Mutating a minibinder against Terminal repeat-encoded protein

The target is Terminal repeat-encoded protein, or possibly one domain of it: MNKENVIKHLESDYEKNIFSEVITNDHSYLSKGYQIKDEDTIMLLLIDDSEVEVKFKSISIILSSKKHPGYLND

The starting minibinder is: PSIAEILKELANIVAALGRKVAAEWAKYDNLAEEAREKGDYKEAERYAAIAEEILKPLRKIHDVYVDLVFAHLENQ

All structures and binding outcomes here are computer predictions, not measurements.

Could p.Val14Asn, p.Ala22Trp and p.His62Tyr together boost the binder's predicted affinity? On its first helix, Val14 grazes target Glu21, Ile23 and Ser28, and Ala22 rests on target Ser60. On its second, His62 hydrogen-bonds to target Glu21 and touches Leu63 and Ser65.

No, they likely reduce binding, so the starting design remains the template, the best design so far and the base for the next candidate. No reliable bound arrangement emerges, so contacts cannot explain the loss.

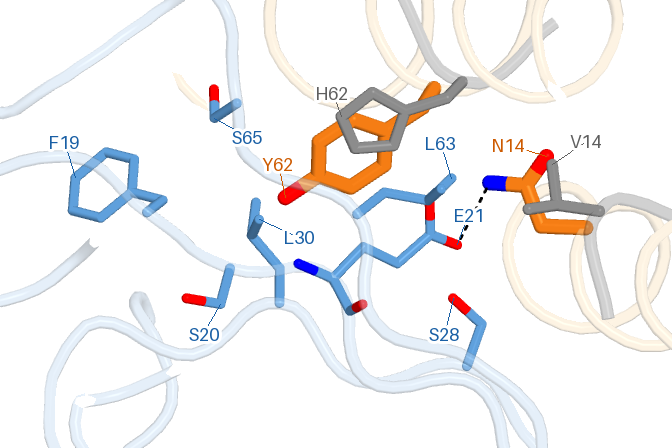
Binder mutations p.His62Tyr and p.Val14Asn near target Glu21, Ser28 and Leu63, with old side chains gray, new ones orange and target residues blue. The close-ups each come from a single predicted structure, whose polar contacts are dashed; the text goes by what most predictions agree on, which may be fewer bonds.

Would p.Asn12Thr, p.Arg19Asn and p.His62Tyr tighten or loosen the modelled grip? On the binder's first helix, Asn12 skims target Asp26, and Arg19 hydrogen-bonds to the backbone of target Thr24 and Asn25. Binder His62 bonds to target Glu21.

They are predicted to tighten it, and this candidate becomes the template. Binder Thr12 has no lasting contact, while Asn19 bonds to target Ser60 and the Thr24 backbone. Binder Tyr62 lies against target Glu21, Ile23, Ser28 and Leu63 without the hydrogen bond. This candidate alone cannot show which mutation helps.

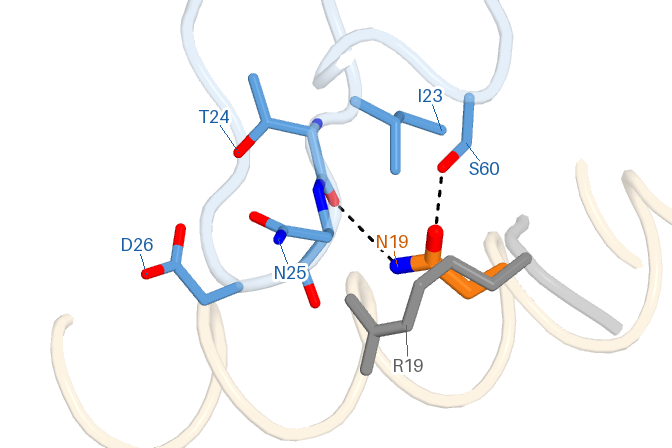
Binder mutation p.Arg19Asn beside target Thr24, Asn25 and Ser60.

If we make p.Tyr65Arg, replacing a second-helix tyrosine that only brushes target Ser28, do we lose predicted affinity?

No, computed affinity stays about level, and the template is unchanged. Binder Arg65 forms a salt bridge with target Glu21 and bonds to the Ser28 backbone. Meanwhile, binder Asn19 trades its bonds to target Thr24 and Ser60 for contacts with Asp26 and His27, so gains and losses may cancel.

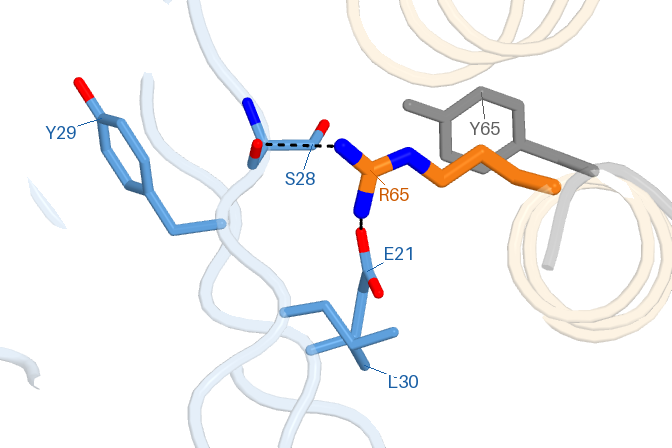
Binder mutation p.Tyr65Arg beside target Glu21, Ser28 and Leu30.

Could you kindly tell me whether p.Tyr62His loses or gains predicted affinity relative to the template? Binder Tyr62 lies against target Glu21, Ile23, Ser28 and Leu63.

It gains predicted affinity, and the reversion is carried forward. Binder His62 recovers its hydrogen bond to target Glu21 while touching Leu63 and Ser65. The smaller ring probably places a donor better for that carboxylate. This also suggests that the earlier gain came from binder position 12, 19 or both.

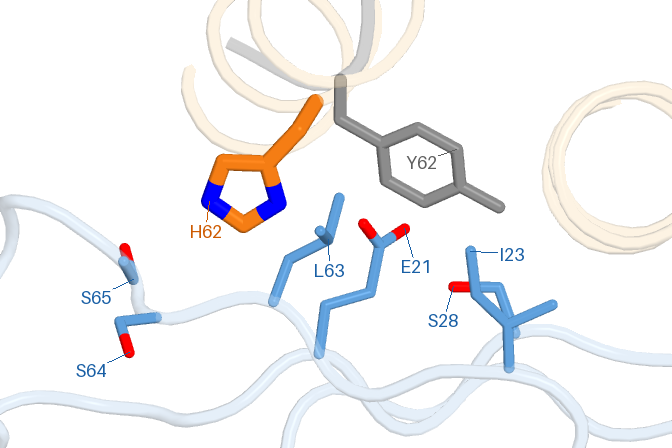
Binder mutation p.Tyr62His with target Glu21, Leu63 and Ser65.

Does combining p.Thr12Lys, p.Asn19Ile and p.Tyr65Arg weaken or strengthen modelled binding? Binder Thr12 hardly reaches target Asp26 and His27, binder Asn19 bonds to target Thr24, Asn25 and Ser60, and binder Tyr65 now leans on target Leu30.

It strengthens modelled binding, and all three mutations enter the template. Binder Ile19 nestles against target Ile23, Asp26 and His27. Binder Arg65 pairs with target Glu21, bonds to Ser28 and touches Leu30. Since binder Lys12 has no stable partner and Arg65 alone was neutral, nonpolar packing by Ile19 is a plausible contributor, though its effect is not isolated.

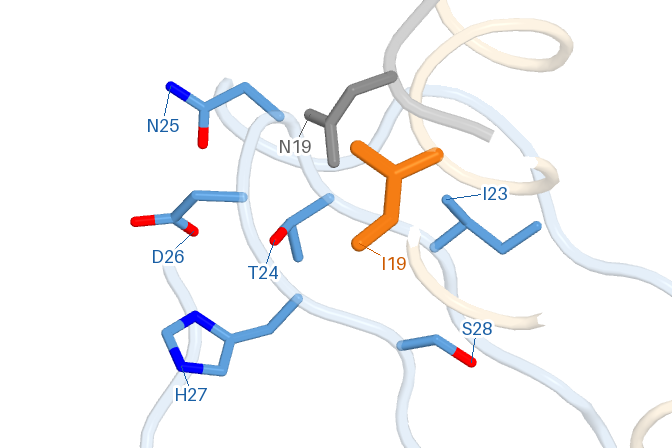
Binder mutation p.Asn19Ile near target Ile23, Asp26 and His27, with the old binder overlaid on the new pose.

Sorry to bother you, but is p.Ile19Asp expected to favor binding? Binder Ile19 sits against target Ile23, Asp26 and His27.

No, it is predicted to be very unfavorable, and the template keeps isoleucine. Binder Asp19 makes a hydrogen bond to target Ser28 but gives up the packing. A carboxylate is probably poorly suited to a spot between nonpolar Ile23 and acidic Asp26 on the target.

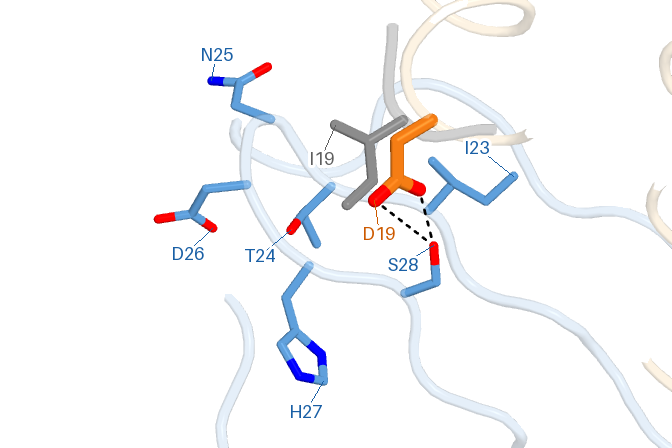
Binder mutation p.Ile19Asp among target Ile23, Asp26, His27 and Ser28.

Could p.Gly18Ile, p.Ala23Gln and p.Ala26Ser boost predicted affinity? On the binder's first helix, Gly18 just reaches target Ile23, while binder Ala23 grazes target Ser60 and binder Ala26 rests on it.

No, they likely reduce binding sharply, and none is kept. Binder Ile18 meets target Ile23, binder Gln23 bonds to the target Asn25 backbone, and binder Ser26 nearly leaves target Ser60. Binder Arg65 also loses contact with target Leu30. Added bulk may disturb how the helices sit, but no single mutation can be blamed.

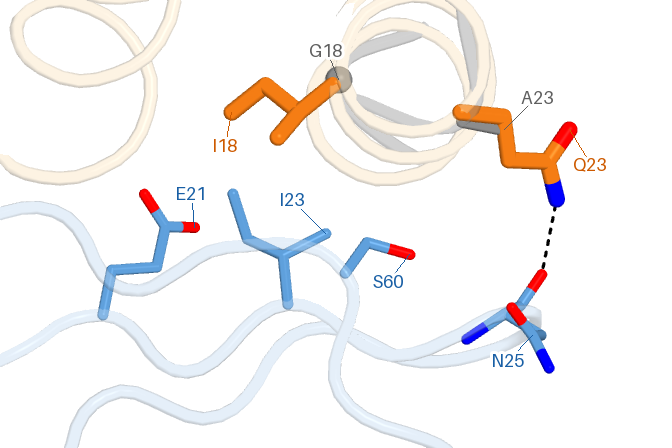
Binder mutations p.Gly18Ile and p.Ala23Gln with target Ile23, Asn25 and Ser60.

Would p.Leu58Phe tighten or loosen the computed grip? Leu58, on the binder's second helix, contacts target Ile61 and Leu63.

It is predicted to loosen it greatly, so leucine stays. Binder Phe58 keeps both partners and adds target Ile23, so the contacts do not explain the loss. The rigid ring may simply be too large for the space.

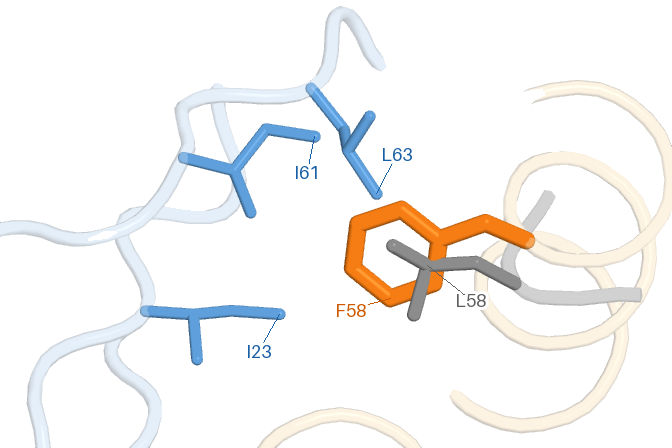
Binder mutation p.Leu58Phe beside target Ile23, Ile61 and Leu63.

If we make p.Gly18Arg, where the binder's glycine only skims target Ile23, do we lose predicted affinity?

Yes, predicted affinity falls steeply, and the template stands. Binder Arg18 gains a salt bridge to target Glu21, while binder Val66 moves from target Phe19 to Leu30. That glutamate already serves binder His62 and Arg65, and a long side chain may crowd the site, which would also fit the isoleucine candidate.

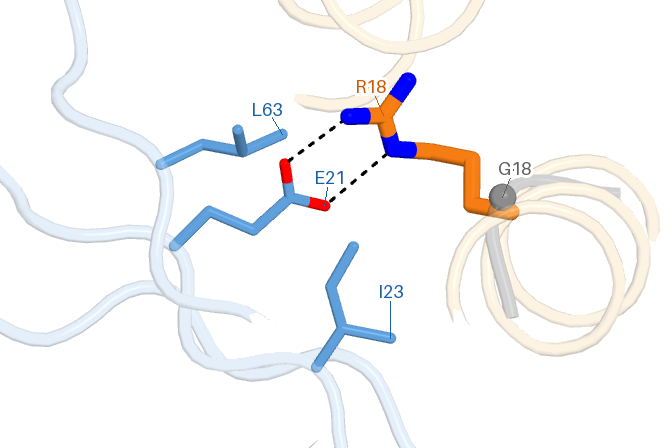
Binder mutation p.Gly18Arg near target Glu21, Ile23 and Leu63.

I'd be grateful to know: does a candidate with p.Ile19Arg, p.Ala26Ser and p.Arg65Tyr lose or gain modelled affinity? Binder Ile19 touches target Ile23, Asp26 and His27, binder Ala26 touches target Ser60, and binder Arg65 engages target Glu21, Ser28 and Leu30.

It loses a great deal of modelled affinity and is set aside. Binder Arg19 bonds to the target Asn25 backbone, binder Ser26 finds no lasting partner, and binder Tyr65 retains only target Leu30. Losing the isoleucine's packing and the arginine's polar bonds together is a likely cause.

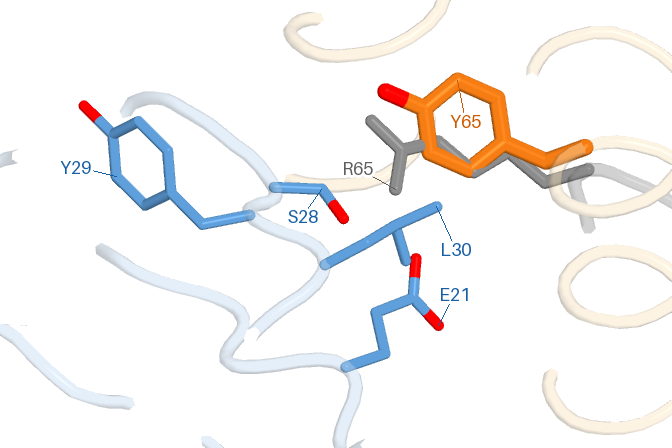
Binder mutation p.Arg65Tyr with target Glu21, Ser28 and Leu30.

Do p.Arg59Tyr, p.His62Arg and p.Phe70Ile weaken or strengthen predicted binding? Along the binder's second helix, Arg59 bonds to the target Ser64 backbone, His62 bonds to target Glu21, and Phe70 lies against target Phe19 and Tyr71.

They weaken predicted binding greatly and are dropped. Binder Tyr59 and Arg62 both touch target Leu63, and the latter takes over the backbone bond while leaving target Glu21. Binder Ile70 meets target Lys67 and Tyr71. The missing histidine bond may matter, though the effects cannot be separated.

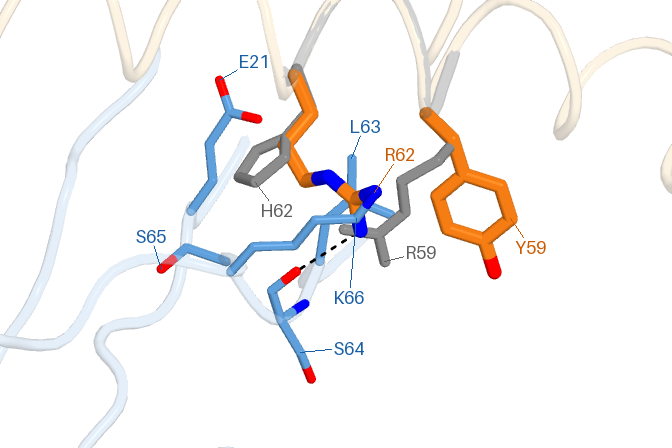
Binder mutations p.His62Arg and p.Arg59Tyr near target Glu21, Leu63 and Ser64.

Pardon the question, but is p.Phe70Ala alone expected to favor binding? The binder's ring contacts target Phe19 and Tyr71.

Yes, it is predicted to be favorable, and it joins the template. Binder Ala70 still touches target Tyr71, and binder Val69 now reaches target Leu72. Removing the ring may let this end of the binder settle against the target's helix.

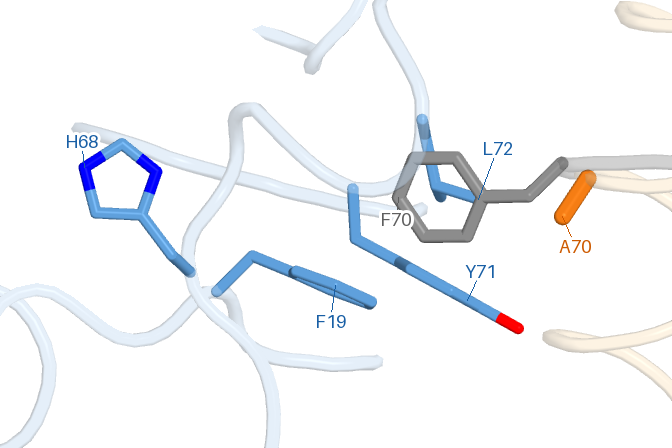
Binder mutation p.Phe70Ala beside target Phe19, Tyr71 and Leu72.

Could p.Ala70Ile boost computed affinity, given that the binder's alanine rests on target Tyr71?

No, it likely reduces binding, and alanine is retained. Binder Ile70 touches target Lys67 instead. Binder Asp67 swaps its hydrogen bond to target Tyr71 for a salt bridge with that lysine, and binder Val66 loses target Phe19 and Tyr71. As with phenylalanine, bulk here seems to hinder the neighbors' fit.

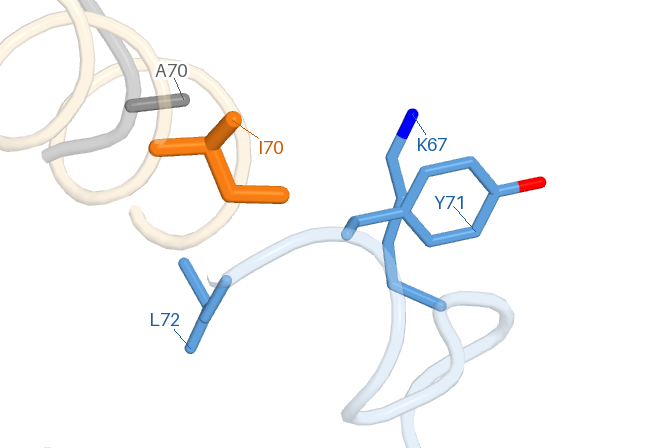
Binder mutation p.Ala70Ile with target Lys67, Tyr71 and Leu72.

Would p.Gly18Val, p.Ala26Thr and p.His62Val tighten or loosen the modelled grip? Binder Gly18 brushes target Ile23, binder Ala26 sits on target Ser60, and binder His62 bonds to target Glu21.

They are expected to loosen it, leaving the template as it is. Binder Val18 contacts target Ile23, which binder Ile19 and Ala22 both lose. Binder Thr26 scarcely meets target Ser60, and binder Val62 touches target Glu21 but cannot hydrogen-bond to it. Displaced packing and the lost bond could both contribute.

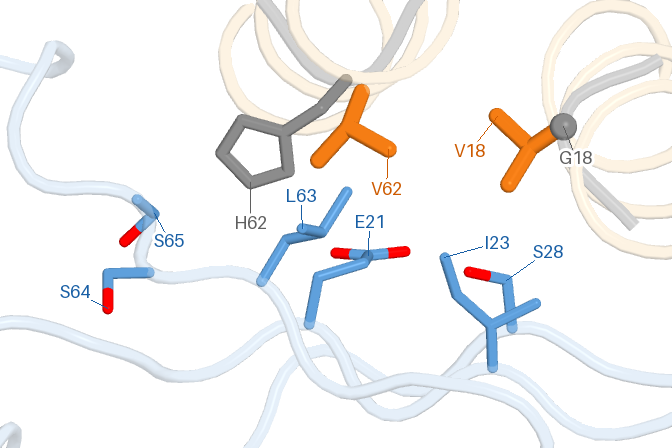
Binder mutations p.His62Val and p.Gly18Val near target Glu21, Ile23 and Leu63.

If we make p.Asp67Leu, replacing a second-helix aspartate that hydrogen-bonds to target Tyr71, do we lose predicted affinity?

Yes, predicted affinity drops sharply, so aspartate stays. Binder Leu67 lies against target Tyr71 and Leu72 without that bond, and distant binder Ile19 loses target Ile23, Asp26 and His27. The aspartate may help hold the whole binder in register.

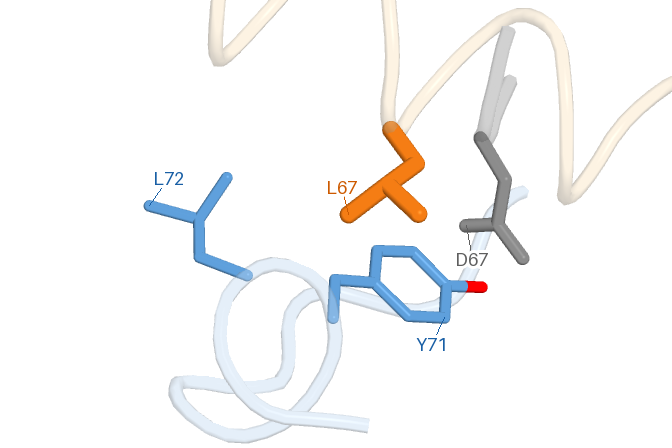
Binder mutation p.Asp67Leu beside target Tyr71 and Leu72.

Would you please tell me whether a candidate with p.Ile19Asn, p.Ala23Thr and p.Arg65Tyr loses or gains computed affinity? Binder Ile19 contacts target Ile23, Asp26 and His27, binder Ala23 grazes target Ser60, and binder Arg65 engages target Glu21, Ser28 and Leu30.

It loses computed affinity by a wide margin and is not kept. The binder shifts, with its Asn19 bonding to target Thr24, Asn25 and Ser60, its Thr23 lacking a stable contact, and its Tyr65 touching only target Leu30. Again, polar bonds at binder position 19 apparently cannot make up for removing both Ile19 and Arg65.

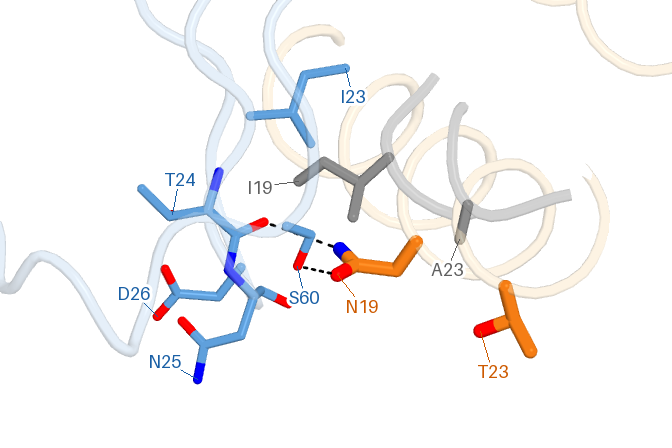
Binder mutations p.Ile19Asn and p.Ala23Thr near target Thr24, Asn25 and Ser60, with the old binder overlaid on the new pose.

Does p.Leu58Ala weaken or strengthen predicted binding? Binder Leu58 leans on target Ile61 and Leu63.

Neither: predicted binding is about steady, and the template keeps leucine. Binder Ala58 only grazes target Leu63, but binder Ala22 picks up target Ile61, perhaps compensating. This position seems to tolerate shrinking far better than enlargement.

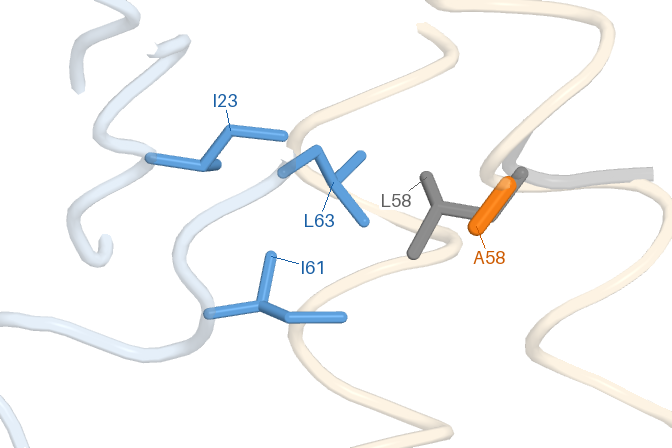
Binder mutation p.Leu58Ala with target Ile23, Ile61 and Leu63.

The best design overall is the template formed by p.Phe70Ala. Relative to the start it carries p.Asn12Lys, p.Arg19Ile, p.Tyr65Arg and p.Phe70Ala, and it is predicted to bind far better, through a confidently modelled interface.

Its sequence is: PSIAEILKELAKIVAALGIKVAAEWAKYDNLAEEAREKGDYKEAERYAAIAEEILKPLRKIHDVRVDLVAAHLENQ

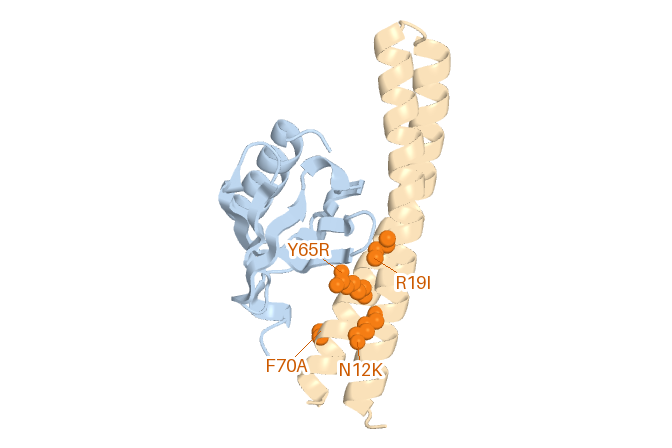
The whole final complex, with the target pale blue, the binder pale orange and side chains that differ from the start as orange spheres.

What does this target want from a binder? On the binder's first helix, the predictions favor nonpolar isoleucine at 19, against target Ile23, Asp26 and His27. Binder Ala22, Trp25 and Ala26 extend the surface over target Ile23, Ile61 and Ser60, though none was tested alone. On the second helix, they favor histidine at 62 to hydrogen-bond with target Glu21. Arginine at 65, reaching target Glu21 and Ser28, belongs to the favored combination but was neutral by itself. Farther along, they favor a hydrogen-bonding aspartate at 67 and a small alanine at 70, both facing target Tyr71, with nonpolar binder Val66, Val69 and Leu73 covering target Phe19, Tyr71 and Leu72.

The predictions disfavor aspartate at binder position 19, leucine at 67, bulk at 70 and phenylalanine at 58, where leucine or alanine serves. They also favor keeping glycine at 18, since every candidate replacing it fared worse, although only arginine was tested alone.